# Nanobody design against a bacterial SnoaL-like domain-containing protein

The target is a bacterial SnoaL-like domain-containing protein.

Target sequence: MKTPLEVTQTIYQLFSEGNLAGFIDLCHEDIHWVVNGPADLKKCQSYRGKQGVQQFLDILGETWTFSSFNPKEFIVQGDTVVALGEESGKDISRDQPFYNRWAHIFTIENGRLVQFREFLCCWFGEEKAPDMNWSTMH

Starting nanobody, numbered sequentially along the chain: QVQLVESGGGLVQAGDSLRLSCAASGRTSFIWIMGWFRQAPGKERERVASILVIFGITDYADSVKGRFTISRDNAKRTLYLQMNTLKPEDTAVYYCAAELTDLSTYWGQGTQVTVSS

Computed backbone of the complex, before any changes:
């Protein structure tokens, strides 16, 4: 049985490999997927079940492309894993770049993801975060 | 229902270049990954190149690394395969494929590439 941290790391690996079927198989049938962030971002809503996760991925793919996506720190307590990270890319629908910080909160039961919560914060302040991109994560 | 239409195949000499195109139309689910596959007579279909659309991550079969380049025009939903330094062993029917977020998979009807020595 994989630990909650191992399941979480597997989720990120499956996304980076494009193995969507493998990722969906790790989701519990009753998964609750919540993205909290600016209200004007279409992806920022609540999704239920595997089809809800697929709906999230549709919205994400139709509205954003990524230049970098970096989980940086993991905090584990029981069945909960918090991943803190950063991302950059382009909002296709607005033709605007983005740079965000986020927290991903994974609740794992019996090797399956039962709840995902994202807290998405736009980058604030006068200094850009360190330059990070997808190609340097592997 | 996604429809994939390949074009750009033909007969070329060894060492030549050729560019394949695949236009995707229809269906509303996001195309999560696209790729090129090929099948030579008497052989199994093999993956040539793929692109994970949202991250722009590409992957290639060892036999084509450094010679072939996959790319995508996001605005037109068109996939390309630039094939340089073609060899007779690249002779095959080339197929475009796409996997959507609902896990459905679609294939084009294929385009013939023939490389003479």

All structures and binding changes described here are computer predictions, not laboratory measurements.

1. The first candidate changes nanobody isoleucine 54 to leucine. Ile54, in CDR2, rests against target Leu60, Gly61 and Phe66 and shares a backbone-to-backbone hydrogen bond with Phe66. Predicted binding is essentially unchanged, so the starting design remains the current lead. Leucine keeps the hydrogen bond and trades the target's Gly61 for Phe15, apparently an even exchange between two nonpolar side chains of equal size.

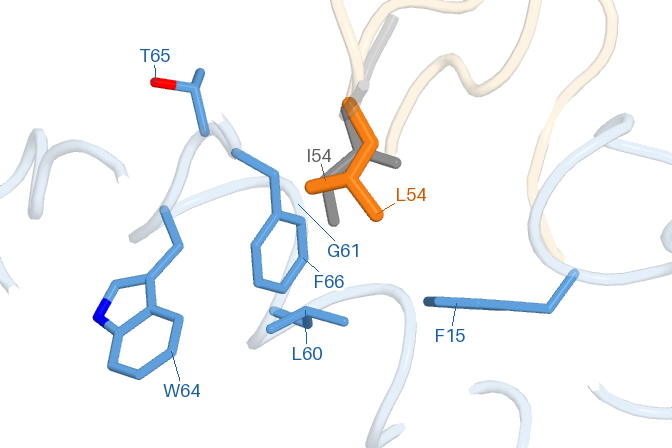
Isoleucine 54 to leucine near target Phe15, Leu60, Gly61 and Phe66, with the old side chain gray, the new one orange and target residues blue. Only one of the repeated predictions is pictured each time, with dashes for its possible hydrogen bonds; only those that persist from model to model count as bonds in the text.

2. In CDR1, phenylalanine 30 is mutated to tyrosine. Phe30 lies across Asp58, Gly61 and Glu62 on a target helix and makes a backbone hydrogen bond to Asp58. The mutation is predicted to destabilize the complex greatly and is dropped. No reliable binding arrangement emerges, so the cause is uncertain, though the added hydroxyl may be hard to accommodate against the helix.

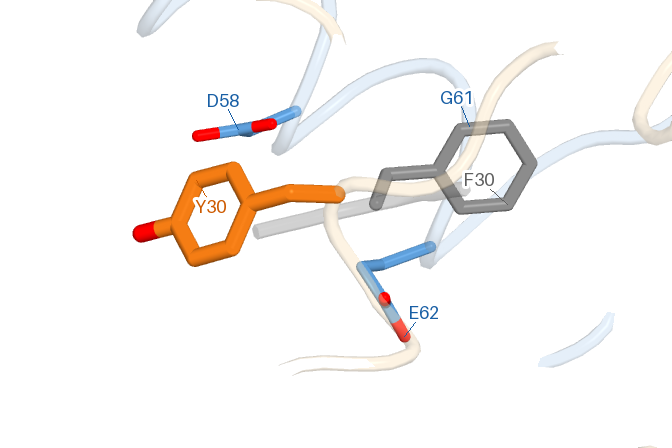
Phenylalanine 30 to tyrosine, overlaid on the earlier design's pose beside target Asp58, Gly61 and Glu62.

3. This candidate takes CDR3 threonine 101 to arginine. Thr101 contacts target Leu20, Leu57 and Asp58 and hydrogen-bonds to Asp58. Computed binding goes down sharply, and threonine stays. The model cannot place the variant with confidence. Arginine could in principle pair with the aspartate, but it is probably too long for a spot bordered by two leucines.

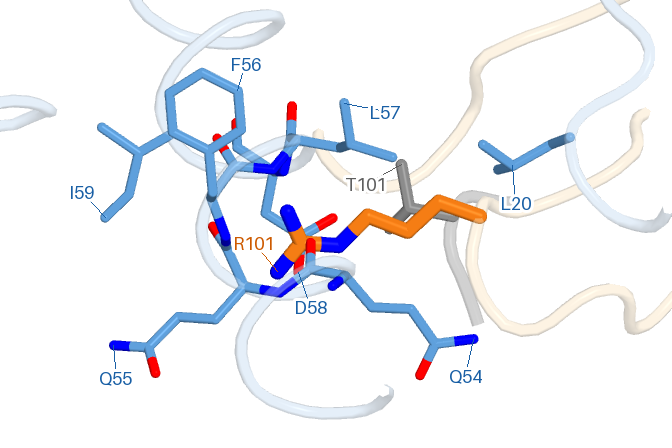
Threonine 101 to arginine, superimposed on the earlier pose near target Leu20, Leu57 and Asp58.

4. Phenylalanine 30 to glycine removes the ring that covers target Asp58, Gly61 and Glu62. The change is computed to be unfavorable and is not kept. Gly30 only grazes Asp58, and nanobody Ile54 loses its contact with target Gly61. The ring seems to supply useful contact surface and may also help seat CDR2.

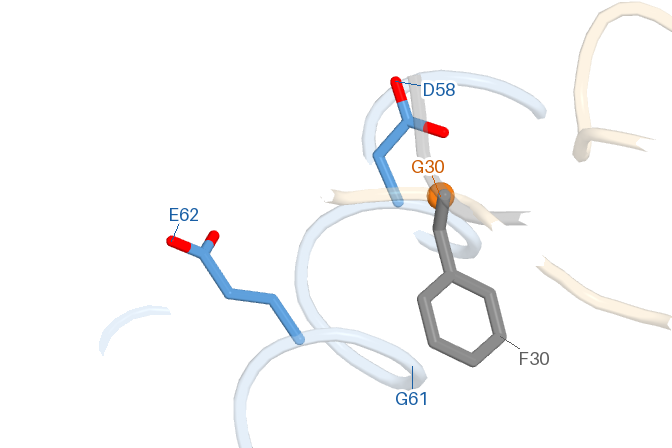
Phenylalanine 30 to glycine, with target Asp58, Gly61 and Glu62.

5. In CDR2, phenylalanine 55 becomes tyrosine. Phe55 sits among three target aromatics, Phe15, Phe66 and Phe69. Predicted binding is greatly reduced, and the current lead stands. There is no dependable model of the new contacts. One plausible cost is burying a hydroxyl among nonpolar rings without a hydrogen-bond partner.

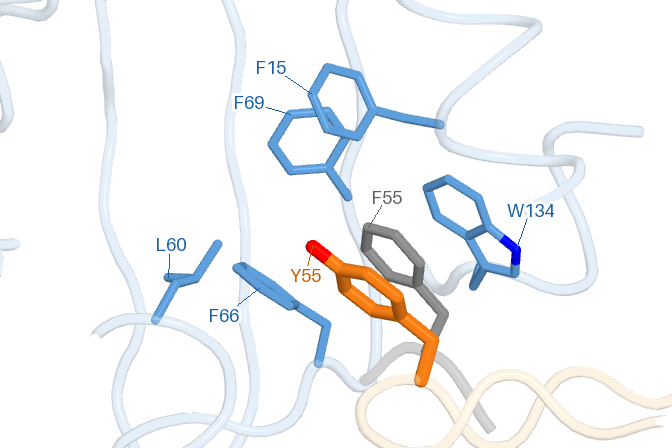
Phenylalanine 55 to tyrosine, laid onto the earlier pose among target Phe15, Phe66 and Phe69.

6. The mutation here is isoleucine 33 to arginine, at a CDR1 position with no consistent target contact. It is predicted to stabilize the complex, and this candidate becomes the current lead. Arg33 hydrogen-bonds to the backbone of Gly18 in a target loop. Its long side chain, tipped with hydrogen-bond donors, likely bridges a gap that isoleucine cannot.

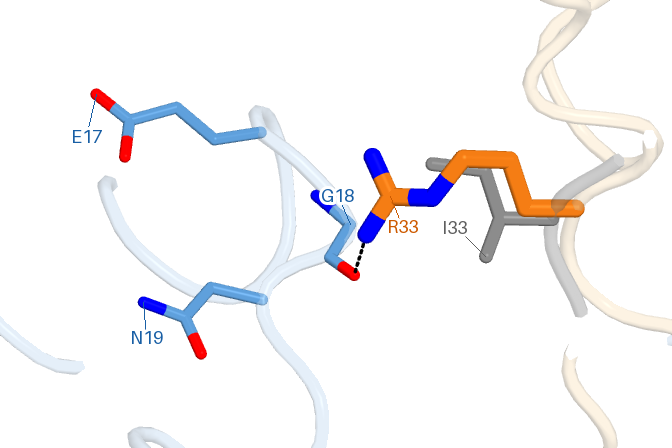
Isoleucine 33 to arginine beside target Glu17, Gly18 and Asn19.

7. On the Arg33 design, leucine 52 is changed to phenylalanine. Leu52, in CDR2, lies against target Gly18. The result is computed to be strongly unfavorable, so leucine is retained. The variant has no well-defined binding position. Because glycine lacks a side chain, position 52 presumably sits close to the target backbone, with little room for a rigid ring.

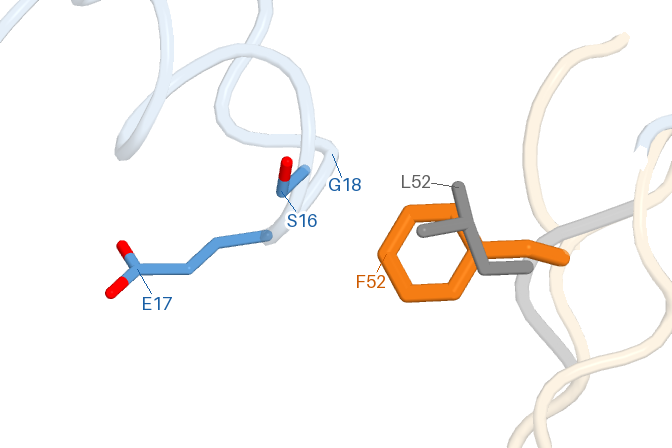
Leucine 52 to phenylalanine, overlaid on the earlier pose by target Ser16, Glu17 and Gly18.

8. This candidate mutates CDR2 isoleucine 57 to arginine. Ile57 only brushes target Ser16. Computed binding goes up, and the current lead now carries both Arg33 and Arg57. The new arginine hydrogen-bonds to the backbone of Ser16, near the end of a target helix. Carbonyl groups are often exposed at such ends, which may explain why a long donor suits this edge.

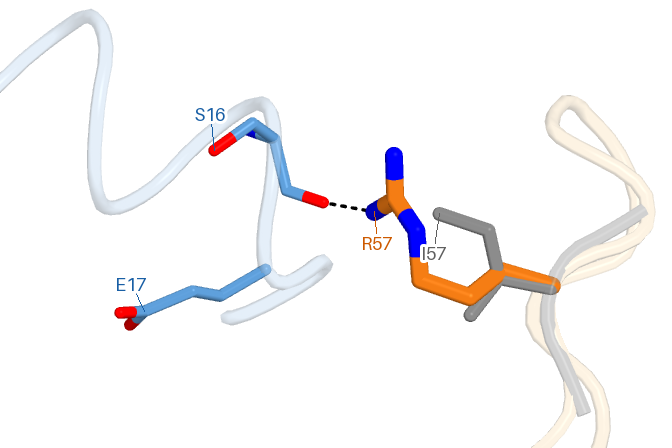
Isoleucine 57 to arginine next to target Ser16 and Glu17.

9. Two mutations come together, phenylalanine 30 to serine and leucine 103 to tyrosine. Phe30 covers target Asp58, Gly61 and Glu62, while Leu103 in CDR3 meets target Leu20 and Ala21. The pair is predicted to destabilize the complex severely, and neither is kept. Ser30 hydrogen-bonds to Asp58 but gives up the ring's packing, and nanobody Ile54 again loses target Gly61. Tyr103 touches the same residues as leucine. The missing ring is a reasonable suspect, but the two effects cannot be separated.

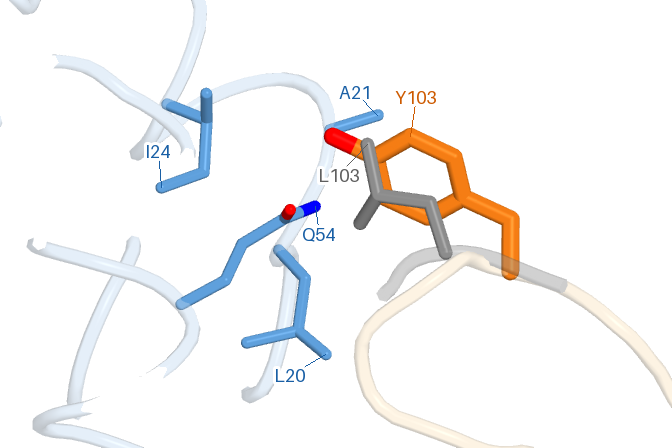
Leucine 103 to tyrosine, with target Leu20, Ala21, Ile24 and Gln54.

10. Threonine 101 to phenylalanine replaces the residue that touches target Leu20 and Leu57 and hydrogen-bonds to Asp58. Predicted binding is much reduced, and the candidate is set aside. Its placement on the target is uncertain. With both a charged and a nonpolar large side chain faring badly here, the site probably needs a compact residue, threonine's hydroxyl, or both.

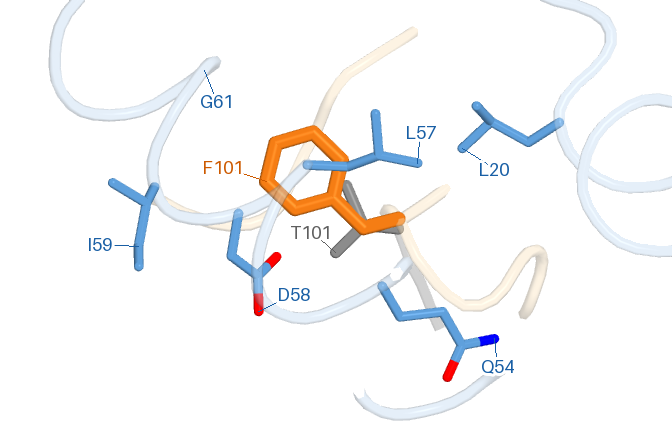
Threonine 101 to phenylalanine, superimposed on the earlier pose near target Leu20, Leu57 and Asp58.

11. Leucine 52 to valine shortens the side chain facing target Gly18. Computed binding holds about level, and the current lead keeps leucine. Val52 still touches Gly18, while its neighbors adjust. Nanobody Trp32 gains contact with target Gly18, and Arg57 settles against target Glu17 but loses its hydrogen bond to Ser16. Arg33 loses a bond that it makes to the target's Glu17 backbone in the current lead. These shifts may roughly cancel, and the position seems to tolerate shrinking better than enlargement.

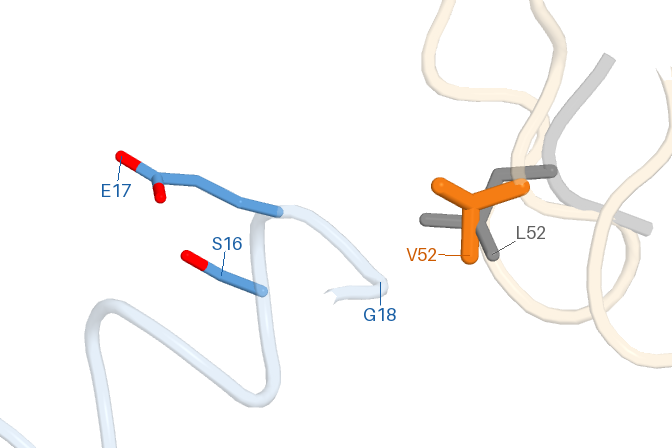
Leucine 52 to valine beside target Ser16, Glu17 and Gly18.

12. In CDR1, serine 29 is mutated to glycine. Ser29 makes only glancing contact with target Asp58. Predicted binding is about the same, and the mutation is not carried forward. Gly29 skims target Asp58 and Glu62, suggesting a peripheral position where the serine side chain contributes little.

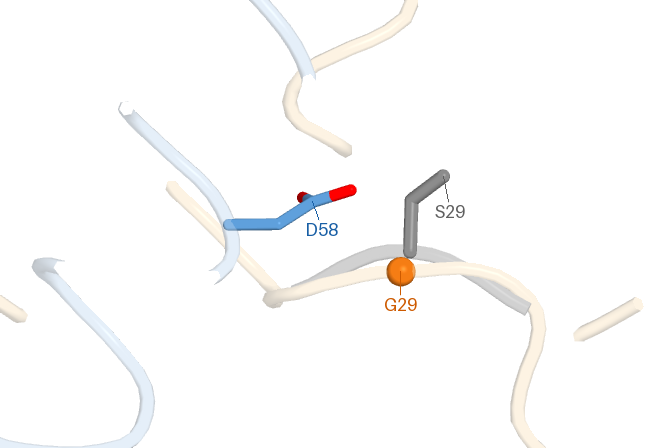
Serine 29 to glycine near target Asp58.

13. Phenylalanine 30 to histidine puts a smaller, polar ring in place of the one spanning target Asp58, Gly61 and Glu62. Computed binding goes down, and Phe30 stays. His30 touches and hydrogen-bonds to Asp58 but no longer reaches Gly61 or Glu62, and nanobody Ile54 also loses target Gly61. A polar bond to the aspartate apparently does not replace broad coverage of the helix.

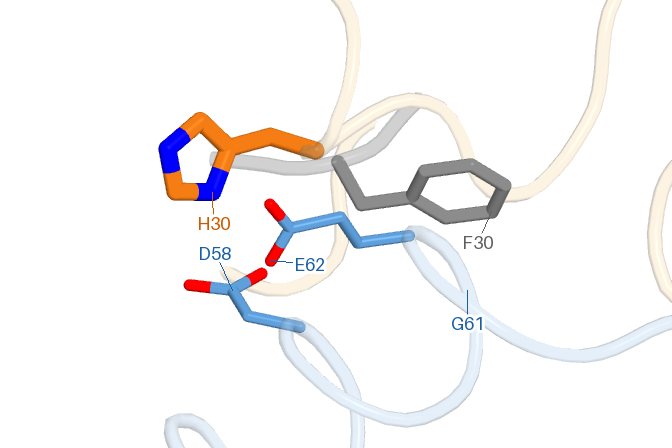
Phenylalanine 30 to histidine, with target Asp58, Gly61 and Glu62.

14. This candidate combines isoleucine 54 to leucine with leucine 100 to glycine. Ile54 contacts target Leu60, Gly61 and Phe66, whereas Leu100 in CDR3 scarcely reaches target Leu20. Predicted binding is improved, and both mutations join the arginines in the current lead. Leu54 meets target Phe15, Leu60 and Phe66 and keeps the backbone bond to Phe66. Gly100 remains marginal to the interface, and nanobody Leu52 gains contact with target Glu17. Glycine might let CDR3 settle more easily, but the contacts do not clearly explain the gain. Leu54 alone was neutral only before the arginines were added, and Gly100 is untested alone, so the credit belongs to the pair.

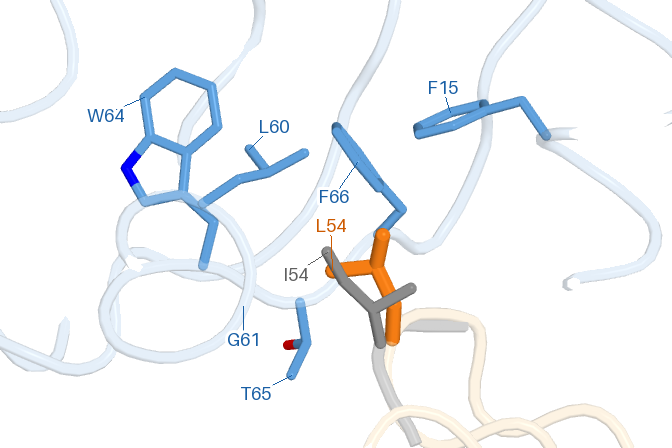
Isoleucine 54 to leucine among target Phe15, Leu60, Gly61 and Phe66.

15. In CDR3, glutamate 99 is changed to isoleucine. Glu99 has no persistent contact with the target. The mutation is computed to be unfavorable and is discarded. Ile99 makes no persistent contact either, so the interface offers no direct explanation. The glutamate may help shape the nanobody's own loops.

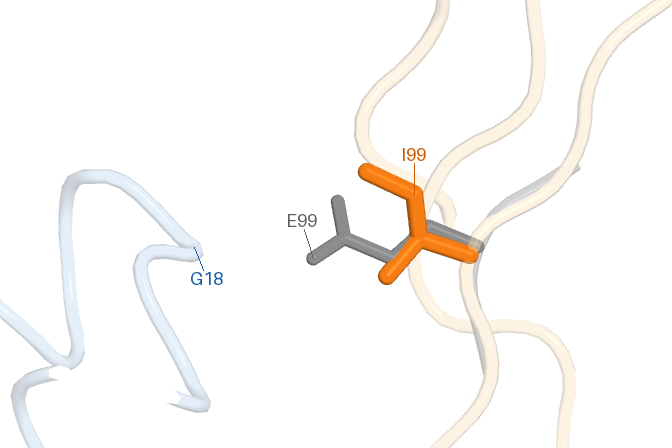
Glutamate 99 to isoleucine, shown with target Gly18.

16. Phenylalanine 30 to asparagine is paired with arginine 33 to aspartate. Phe30 covers target Asp58, Gly61 and Glu62, and Arg33 hydrogen-bonds to the backbone of target Glu17 and Gly18. Computed binding goes down steeply, leaving the current lead in place. The model finds no convincing arrangement for the complex. Both a packing ring and a hydrogen-bond donor are removed, and this candidate alone cannot apportion the loss.

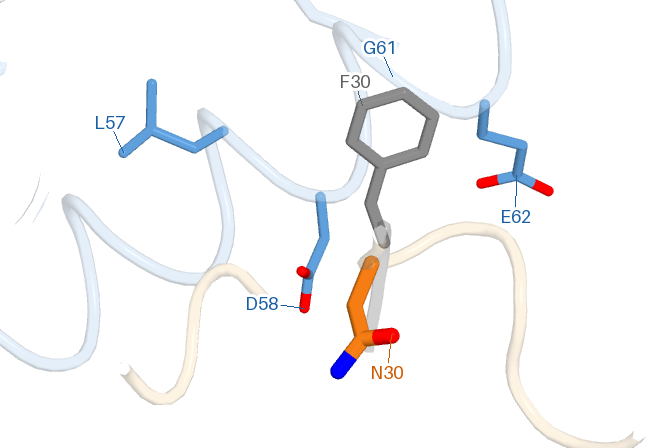
Phenylalanine 30 to asparagine, with target Leu57, Asp58, Gly61 and Glu62.

17. Arginine 33 to aspartate is made on its own, replacing the side chain bonded to the backbone of target Glu17 and Gly18. Predicted binding is reduced, and Arg33 is retained. Asp33 makes no lasting target contact. It is short, cannot donate hydrogen bonds to carbonyls, and may be repelled by Glu17. The loss is milder than with the double mutation, suggesting that Asn30 adds a penalty there.

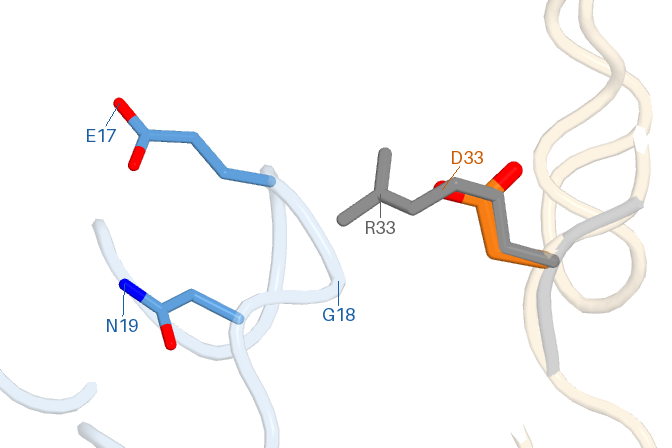
Arginine 33 to aspartate beside target Glu17, Gly18 and Asn19.

The best design overall is candidate 14, carrying isoleucine 33 to arginine, isoleucine 54 to leucine, isoleucine 57 to arginine and leucine 100 to glycine. Its predicted binding is greatly improved over the start, and its interface is modelled with confidence.

Final nanobody sequence: QVQLVESGGGLVQAGDSLRLSCAASGRTSFIWRMGWFRQAPGKERERVASILVLFGRTDYADSVKGRFTISRDNAKRTLYLQMNTLKPEDTAVYYCAAEGTDLSTYWGQGTQVTVSS

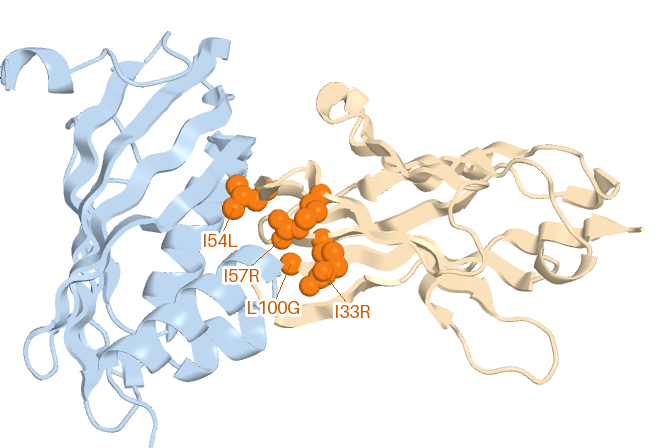
The whole final complex, with the target pale blue, the nanobody pale orange and side chains that differ from the start as orange spheres.

The predictions favor a nonpolar core with closely fitted side chains. Nanobody Phe30 covers target Asp58, Gly61 and Glu62, and Phe55 meets target Phe15, Ser16 and Phe66 in the final model. Both are best left as phenylalanine, since even an added hydroxyl is computed to be very costly. Position 54 accepts leucine or isoleucine against target Leu60 and Phe66, with its backbone bonded to Phe66. Nanobody Trp32, never varied, lies on target Phe15, Gly18, Leu20 and Leu57. Leu103, never varied alone, covers target Leu20, Ala21 and Ile24.

Two positions appear to need restraint in size. Position 52 takes leucine or valine against target Gly18, and position 101 favors threonine, which touches target Leu20 and Leu57 and hydrogen-bonds to Asp58 and, through its backbone, to Gln54. The clearest predicted gains come from arginines at nanobody positions 33 and 57, which reach the target backbone from Ser16 to Gly18. Gly100 is favored in combination with Leu54, and Glu99 is worth keeping despite its lack of steady contacts. The predictions argue against bulky side chains at 52 and 101, small or polar ones at 30, tyrosine at 30 or 55, and aspartate at 33.